Scientist: The target is a DNA-binding GntR family transcriptional regulator from Actinomycetota, possibly a single domain of it: MPATPIYQQIMADIRTKIANGDLKPGDKLPSISELTVAYNCSAEPVKMAIRMLNTLGELQGHQGRGVYVPTGSAPRSRPQAM

The starting antibody Fv, with each chain numbered sequentially, is: VH: EVKLLESGPGLVQPSQTLSLTCTVSGFSLTSHGVSWVRQPPGKGLEWIAAIFIAGNKAYNSALKSRLSINRDTSKSQVFLKMNSLQTEDTAIYFCTRQYFSPNIEYWGPGTMVTVSS VL: DIQMTQSPPSLSASLGDKVTITCQASQDIDDRLAWYQQKPGKAPRQLIRYADRLMLGTPSRFSGSGSGRDFSFSISNVASEDIASYYCLQYHHGATFGAGTKLEIK

Co-folded model of the target and the binder:
């Protein structure tokens, strides 16, 4: 298997957990510090993964309140045309 | 379906080493971590140890010098060893699934360990 | 290590009462606190996580609140099936259970 950047591995894991229901709509993600322990990595790949998923609308951030799995949204399993 | 099942010796003598195995199914040990929790008869719950998805470990500091947690991801098994057993180590030992941290949702049925001469 | 002080150690309530259990952490744990119910002879069941978020299947008469160091768990309209021991768990750094609260119905 080719080496995958750690932030992409984190993104894939979070996506899988959302898709299979381990992370449910409205669930709060653990903090950066908790995720660095879980993935045994530094903070930067965790921050990158969360930032990318937030930009894609697969996670929803609220400054001072944390990061959440979006509620009421259709799954983002199909890319939009364009 | 997520399942966890503990197995162990039942009865052990003081000063011996406890060896427990947790066999899991319905998830991969590389996708979720596992914690061990114990409960002495008639008493409260005590978190003991965890192994995270990357294989790194955490221990209850009061017990750390006597504990070792390991896993075999290909066999879907987690192992707990506890050295220098004493009668106060008599408890039900639970294997549990955590998400990223010891936020525990799934529990095995537990296995009773009695430490007695 | 983070210590959790749970009070009271036991409660006796009548059906329909509201009861409240508290947990205090020795340091700030943000909202990384869960509440568990354990019926005699059974493994515990998670009722609440992130201090106030009910797990699927938890009756709405259960509630949790708090952040930082001080946390509360309440059962409104206590029913006979609520006879159990209740535990808080911090999962901010390692994990630590509170000592537990035994609820009895008179």
């Amino acid at each position: 298997m080719p080496a995958t950047p750690i932030y992409q591995q984190i993104m894939a894991d979070i996506r899988t957990k959302i898709a299979n229901g381990d992370l449910k709509p409205g669930d709060k993600l653990p903090s950066i510090s908790e995720l660095t322990v879980a993935y045994n990595c530094s903070a930067e790949p965790v921050k990158m993964a969360i930032r990318m998923l937030n930009t894609l609308g697969e996670l929803q951030g609220h400054q001072g309140r944390g990061v959440y799995v979006p509620t009421g949204s259709a799954p983002r399993s199909r890319p939009q045309a364009m | 379906e997520v399942k966890l099942l503990e197995s162990g010796p039942g009865l052990v003598q003081p000063s011996q080493t406890l060896s427990l195995t947790c066999t899991v199914s319905g998830f991969s040990l590389t996708s979720h971590g596992v914690s061990w929790v114990r409960q002495p008869p008639g008493k409260g719950l005590e978190w003991i140890a965890a192994i995270f998805i990357a294989g790194n470990k955490a221990y209850n500091s009061a017990l750390k010098s006597r504990l070792s947690i390991n896993r075999d991801t290909s066999k879907s098994q987690v192992f707990l060893k506890m050295n220098s057993l004493q009668t106060e180590d008599t408890a039900i030992y639970f294997c549990t699934r955590q998400y990223f941290s010891p936020n525990i949702e799934y529990w095995g049925p537990g296995t009773m360990v009695t430490v007695s001469s | 290590d983070i210590q959790m002080t749970q009070s009271p150690p036991s409660l006796s309530a009548s059906l329909g009462d509201k009861v409240t259990i508290t947990c205090q952490a020795s340091q700030d744990i943000d909202d990384r606190l869960a509440w568990y119910q354990q019926k005699p002879g059974k493994a515990p069941r998670q009722l609440i996580r992130y201090a106030d978020r009910l797990m699927l299947g938890t009756p709405s008469r259960f509630s949790g609140s708090g952040s930082g160091r001080d946390f509360s768990f309440s059962i409104s309209n206590v029913a006979s099936e609520d006879i159990a021991s209740y535990y808080c768990l911090q999962y901010h750094h390692g994990a630590t259970f509170g000592a537990g609260t035994k609820l009895e119905i008179k």

Colleague: Every structure we discuss, and every gain, loss or neutral effect, is computed rather than measured.

Scientist: Any binding penalty from heavy-chain Arg97 to Lys?

Colleague: Yes, a large predicted penalty. Arg97, in CDR-H3, forms a salt bridge with target Asp22. Lysine keeps the positive charge but hardly reaches that aspartate, and heavy-chain Ala54 also loses its contact with target Tyr39. Charge alone seems insufficient here: arginine's longer reach and broad guanidinium group probably matter. The starting design remains our template.

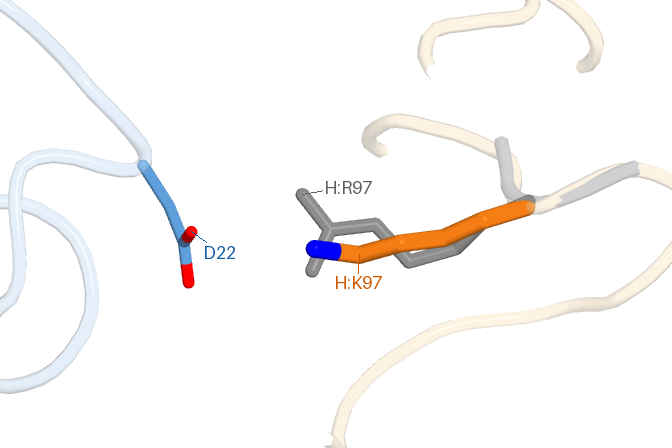
Heavy-chain Arg97 to Lys beside target Asp22, with the old side chain in gray, the new one in orange and the target in blue. Here and below, any dashes link polar atoms that lie close in one sampled model; the text counts only contacts that most of the models share.

Scientist: Is heavy-chain Ala54 to Lys likely to strengthen binding?

Colleague: Yes, that is the prediction. In CDR-H2, the small alanine rests against target Tyr39. Lysine keeps that contact, extends to target Asn40 and hydrogen bonds to target Gln9. Its long stem and polar tip plausibly reach partners that a methyl group cannot. Although heavy-chain Tyr99 loses its hydrogen bond to the backbone of target Asp22, this design becomes the template.

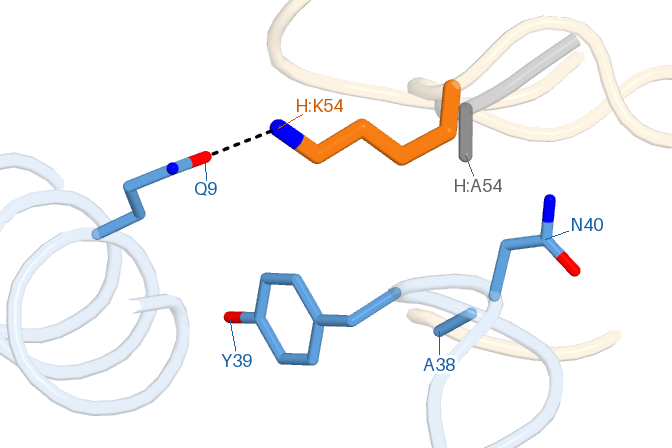
Heavy-chain Ala54 to Lys, with target Gln9, Ala38, Tyr39 and Asn40.

Scientist: What happens to binding if we go with heavy-chain Ser101 to Ala?

Colleague: It is predicted to weaken. In the template, this CDR-H3 serine hydrogen bonds to target Glu34. Alanine still touches the glutamate but has no hydroxyl to offer it, which may explain the loss. A new hydrogen bond from heavy-chain Tyr99 to target Asp27 apparently doesn't compensate, so Ser101 stays.

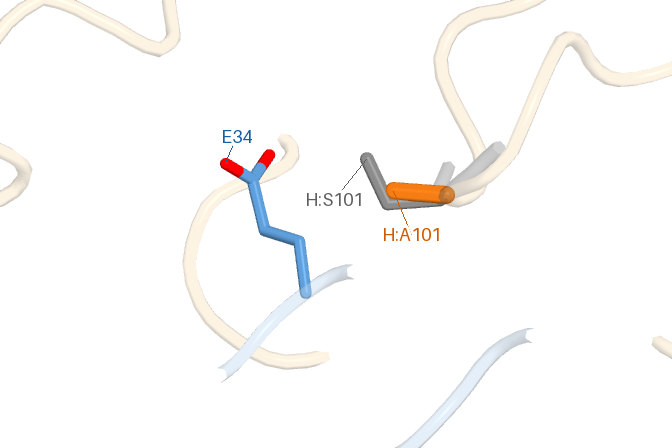
Heavy-chain Ser101 to Ala next to target Glu34.

Scientist: Would you rate heavy-chain Ile104 to Leu as positive, negative or null for affinity?

Colleague: Null, by the prediction. Neither side chain makes a lasting target contact from this CDR-H3 position, and exchanging hydrophobic residues of the same size probably disturbs little. The template keeps Ile104.

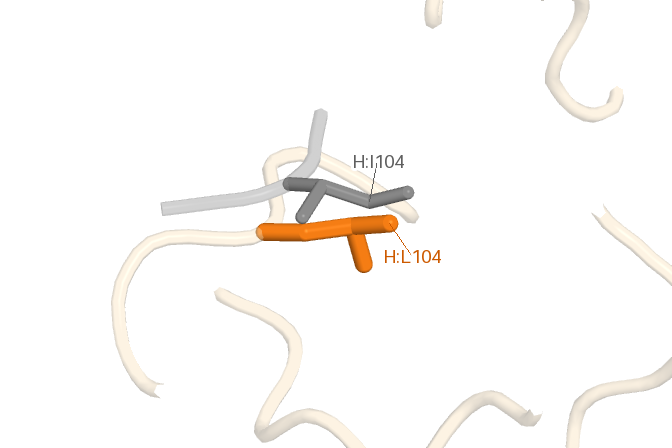
Heavy-chain Ile104 to Leu, with no target residue near enough to show.

Scientist: Is the heavy-chain Lys54 to Phe variant an improvement over the template?

Colleague: No, it's a step backward in predicted binding. Phenylalanine lies against target Gln9 and Tyr39, but it gives up lysine's hydrogen bond to Gln9 and its contact with target Asn40. Taken with alanine, this suggests that the position rewards reach combined with a hydrogen-bond donor more than bulk. Lys54 stays.

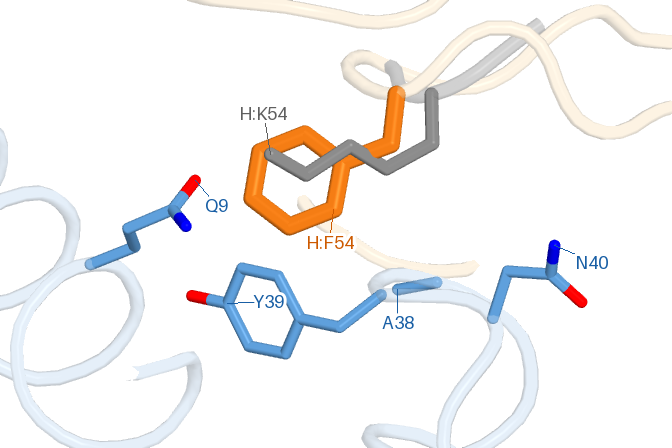
Heavy-chain Lys54 to Phe among target Gln9, Ala38, Tyr39 and Asn40.

Scientist: Any binding penalty from heavy-chain Phe52 to Pro?

Colleague: Yes, the computed penalty is large. This CDR-H2 ring covers target Val37 and Ala38, a hydrophobic patch on a helix. Proline retains only the Ala38 contact. The lost coverage is a likely cause, and proline may also strain the binder's backbone. Heavy-chain Tyr99 gains a contact with target Asp22, but we keep Phe52.

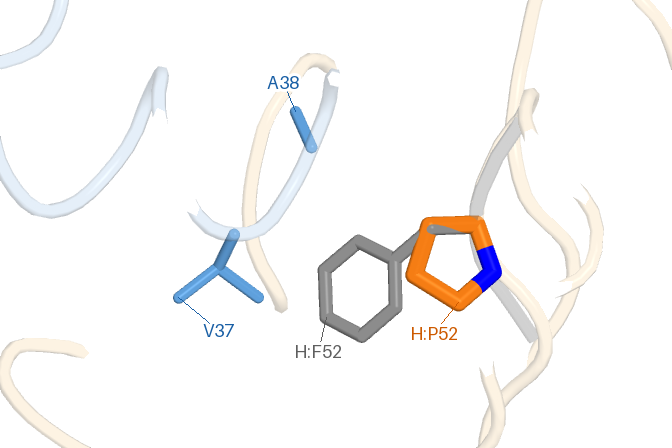
Heavy-chain Phe52 to Pro, with target Val37 and Ala38.

Scientist: Is light-chain Asp31 to Gln likely to strengthen binding?

Colleague: No, it is expected to weaken it. Asp31, in CDR-L1, forms a salt bridge with target Lys28, whereas neutral glutamine finds no stable partner on the target. The neighbors adjust: light-chain Asp30 pairs with Lys28, and light-chain Arg32 hydrogen bonds to the backbone of target Leu29 and touches target Pro30. That arrangement seems an incomplete substitute for the original charge pair, so Asp31 stays.

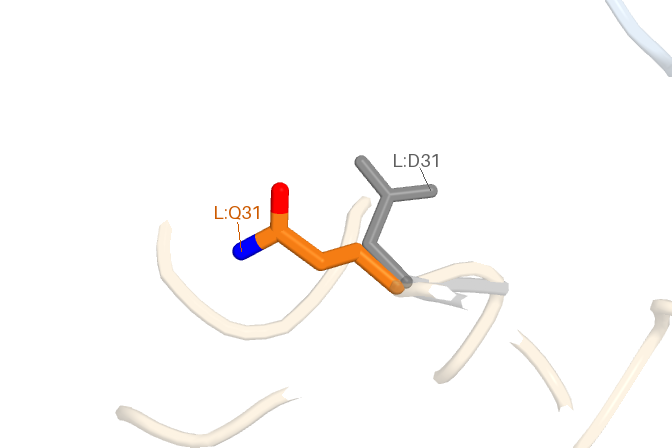
Light-chain Asp31 to Gln, with the old binder overlaid on the new pose and no target residue close enough to show.

Scientist: What happens to binding with light-chain His93 to Ser?

Colleague: Nothing really; the prediction is roughly unchanged. This CDR-L3 histidine only grazes target Ser33, and serine makes no persistent contact. There was probably little to lose, and the template stays as it is.

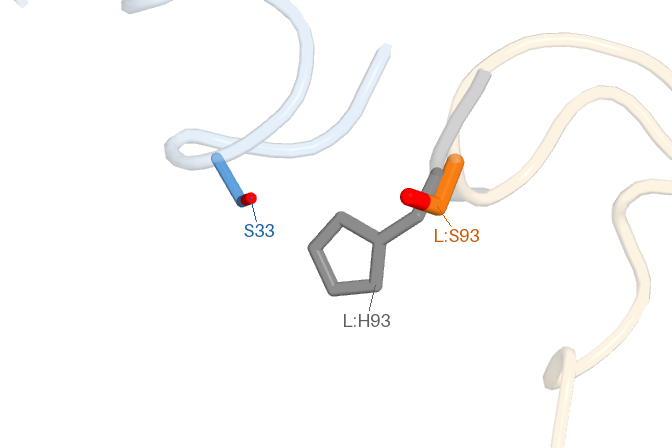
Light-chain His93 to Ser near target Ser33.

Scientist: Rate light-chain Tyr50 to Val as positive, negative or null for affinity.

Colleague: Negative, as modelled. Tyr50, in CDR-L2, lies against target Lys28 and hydrogen bonds to its backbone. Valine is shorter, lacks a hydroxyl and only brushes that lysine, which probably accounts for the decline. Heavy-chain Tyr99 regains its hydrogen bond to the backbone of target Asp22 without rescuing the design. We keep Tyr50.

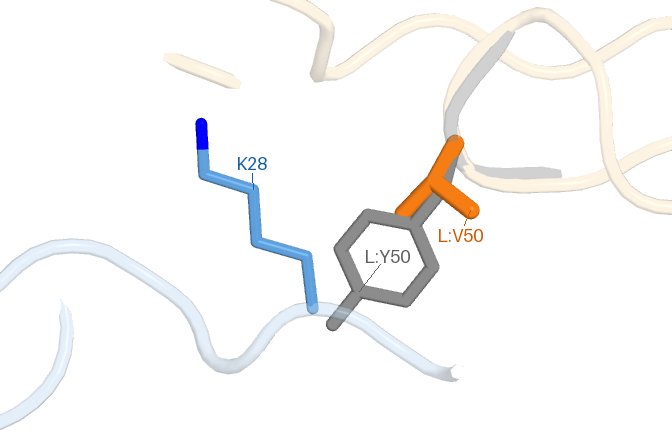
Light-chain Tyr50 to Val beside target Lys28, with the old binder overlaid on the new pose.

Scientist: Does heavy-chain Arg97 to Tyr improve on the template?

Colleague: No, predicted binding takes a large step backward. The salt bridge to target Asp22 disappears, and tyrosine establishes no steady contact in its place. Heavy-chain Tyr99 also comes away from target Leu23. Since lysine and tyrosine both fare badly, this position appears to need positive charge together with arginine's shape. Arg97 stays.

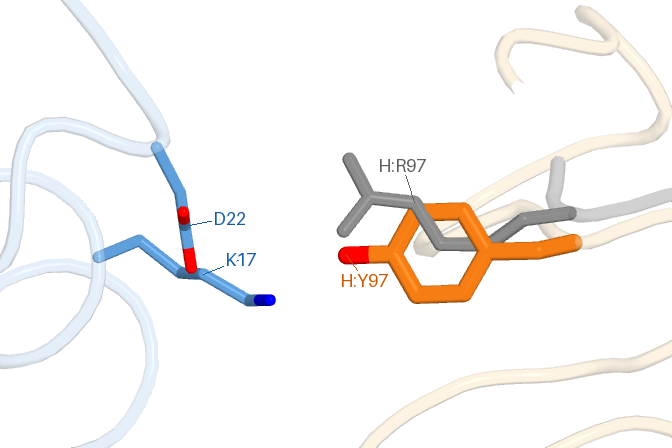
Heavy-chain Arg97 to Tyr, with target Lys17 and Asp22.

Scientist: Any binding penalty from heavy-chain Gln98 to Asn?

Colleague: None; it's a predicted bonus. Neither residue holds a contact with the target, so the contacts don't explain it. The shorter side chain might help CDR-H3 settle into a suitable shape, but that is conjecture. Asn98 joins Lys54 in the template.

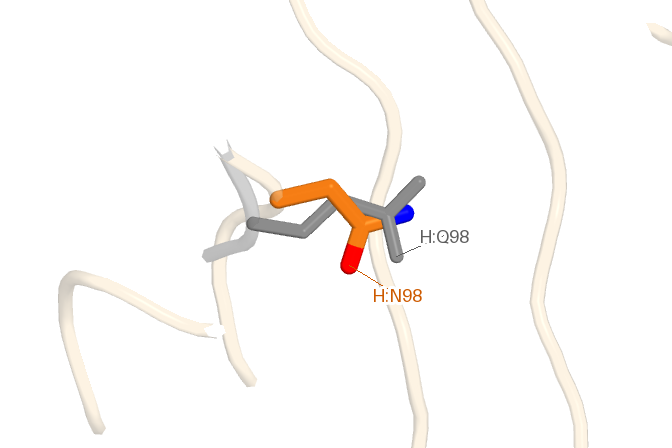
Heavy-chain Gln98 to Asn, with no target residue close enough to appear.

Scientist: Is heavy-chain Tyr99 to Gly likely to strengthen binding?

Colleague: No, it is predicted to weaken it greatly. In the current template, this CDR-H3 tyrosine sits against target Leu23 and Pro30 and hydrogen bonds to the backbone of target Lys28. Glycine does none of that. Heavy-chain Phe52 also loses target Ala38, and heavy-chain Ser101 loses target Glu34, though light-chain His92 gains a hydrogen bond to that glutamate. Removing the side chain probably leaves a gap and loosens the loop. We keep Tyr99.

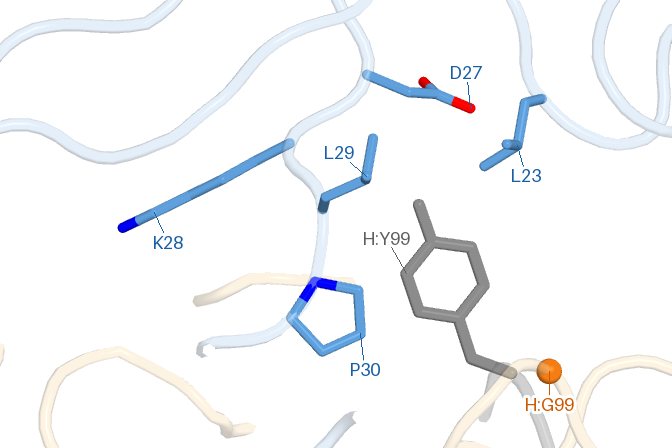
Heavy-chain Tyr99 to Gly, with target Leu23 and Asp27 through Pro30.

Scientist: What happens if we go with heavy-chain Tyr99 to Leu?

Colleague: Computed binding is roughly unchanged. Leucine trades tyrosine's contacts for ones with target Lys17 and Asp22. Meanwhile, heavy-chain Phe100 picks up target Ile14, and heavy-chain Ser101 loses its hydrogen bond and packing with target Glu34. Set beside glycine, this suggests that filling the space matters more than having an aromatic ring. With no net gain, Tyr99 stays.

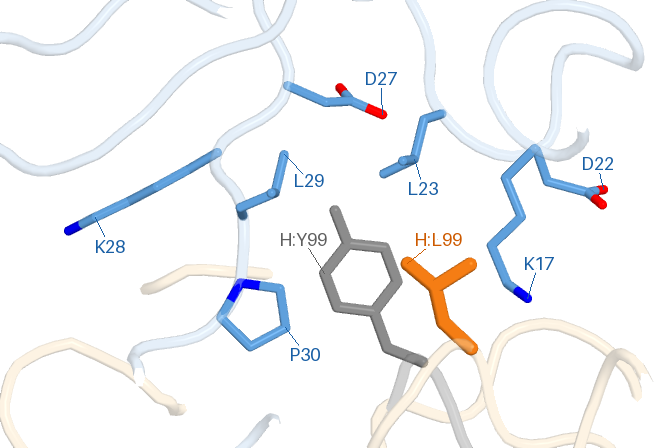
Heavy-chain Tyr99 to Leu, with target Lys17, Asp22, Leu23 and Asp27 through Pro30.

Scientist: Is heavy-chain Ser101 to Arg positive, negative or null for affinity?

Colleague: Strongly negative, by the prediction. Arginine lies against target Glu34 and Val37, but forms no salt bridge to replace serine's hydrogen bond with Glu34. Heavy-chain Phe52 also loses contact with target Ala38. Alanine and arginine both drop the hydrogen bond, and arginine's bulk may additionally crowd the helix. A nearby opposite charge is of little use without suitable geometry. Ser101 stays.

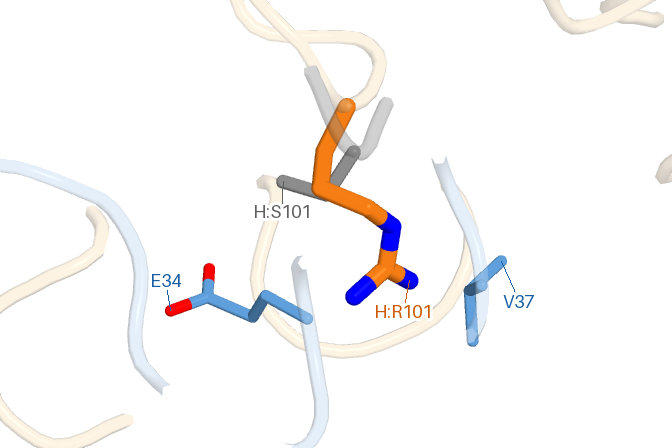
Heavy-chain Ser101 to Arg beside target Glu34 and Val37.

Scientist: Is the light-chain Arg32 to Lys variant an improvement over the template?

Colleague: Yes, a predicted improvement. This CDR-L1 arginine hydrogen bonds to target Ser31 and lies against target Glu34, forming a salt bridge with it. Lysine loses the bridge, but still touches Glu34, keeps the Ser31 bond and adds one to target Ser33. Its compact tip may fit better between the serines. Lys32 goes into the template.

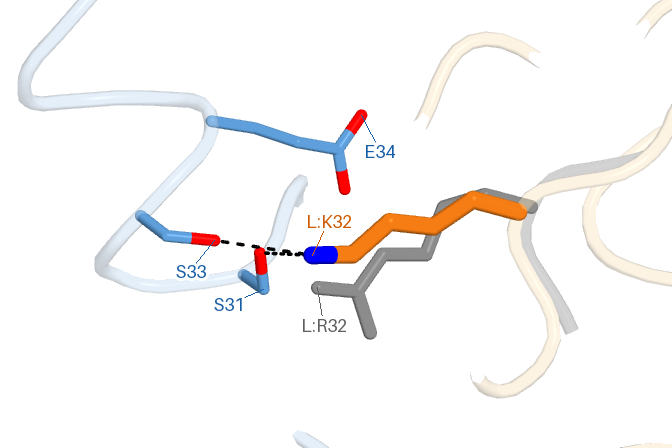
Light-chain Arg32 to Lys, with target Ser31, Ser33 and Glu34.

Scientist: Any binding penalty from heavy-chain His32 to Tyr?

Colleague: None predicted, and no bonus either. In the template, this CDR-H1 histidine rests against target Lys17. Tyrosine keeps that contact and adds packing and a hydrogen bond with target Asp22, but heavy-chain Arg97 loses its salt bridge to the same aspartate. The gain and loss plausibly cancel, so His32 stays.

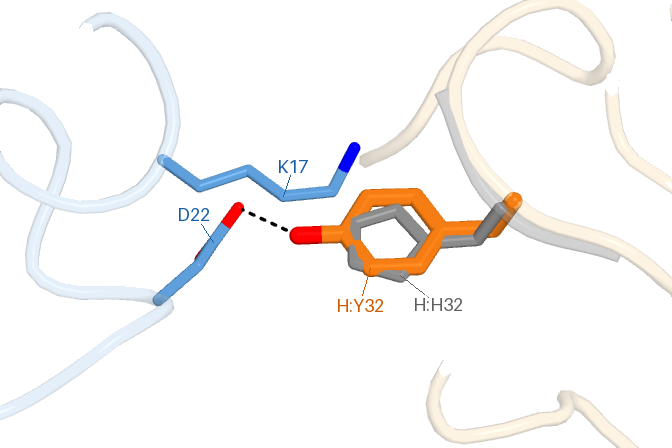
Heavy-chain His32 to Tyr, with target Lys17 and Asp22.

Scientist: Which design comes out best overall?

Colleague: The one with the mutations heavy-chain Ala54 to Lys, heavy-chain Gln98 to Asn and light-chain Arg32 to Lys. It is predicted to bind far better than the start, and its interface is modelled with confidence. Its sequence is: VH: EVKLLESGPGLVQPSQTLSLTCTVSGFSLTSHGVSWVRQPPGKGLEWIAAIFIKGNKAYNSALKSRLSINRDTSKSQVFLKMNSLQTEDTAIYFCTRNYFSPNIEYWGPGTMVTVSS VL: DIQMTQSPPSLSASLGDKVTITCQASQDIDDKLAWYQQKPGKAPRQLIRYADRLMLGTPSRFSGSGSGRDFSFSISNVASEDIASYYCLQYHHGATFGAGTKLEIK

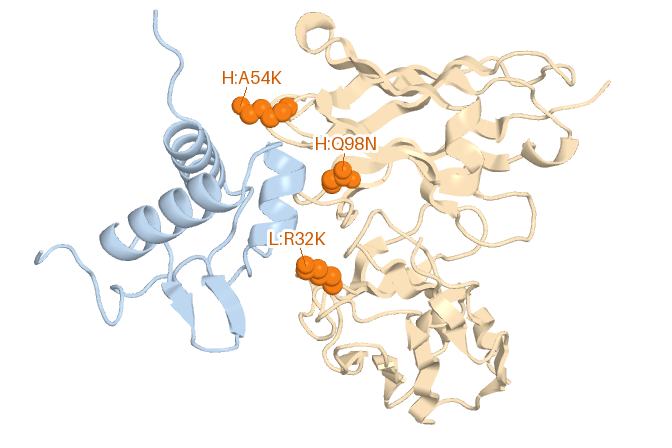
The whole final complex, with the target in pale blue, the binder in pale orange and the side chains that differ from the start as orange spheres.

Scientist: So what does this target want from a binder?

Colleague: The predictions favor a hydrophobic center surrounded by well-placed polar groups. On the heavy chain, that means Phe52 over target Val37 and Ala38, and a substantial side chain at 99, either tyrosine or leucine. Heavy-chain Phe100 spans target Lys17, Leu23, Pro30, Leu35, Ala38 and Tyr39, so it looks central, though no mutation tests it.

Around that center, they favor heavy-chain Arg97 for target Asp22, a long hydrogen-bond donor like heavy-chain Lys54 for target Gln9, and the small hydroxyl of heavy-chain Ser101 by target Glu34. Heavy-chain Asn98 helps without a steady target contact. Light-chain Asp31 and Tyr50 supply a negative charge and a ring for target Lys28, while light-chain Lys32 suits target Ser31 and Ser33.

The changes to avoid most, by these predictions, are on the heavy chain: lysine or tyrosine at 97, proline at 52, glycine at 99 and arginine at 101. Even a conservative swap depends on its partners, since arginine to lysine is strongly disfavored facing target Asp22 yet favored beside the target's serines.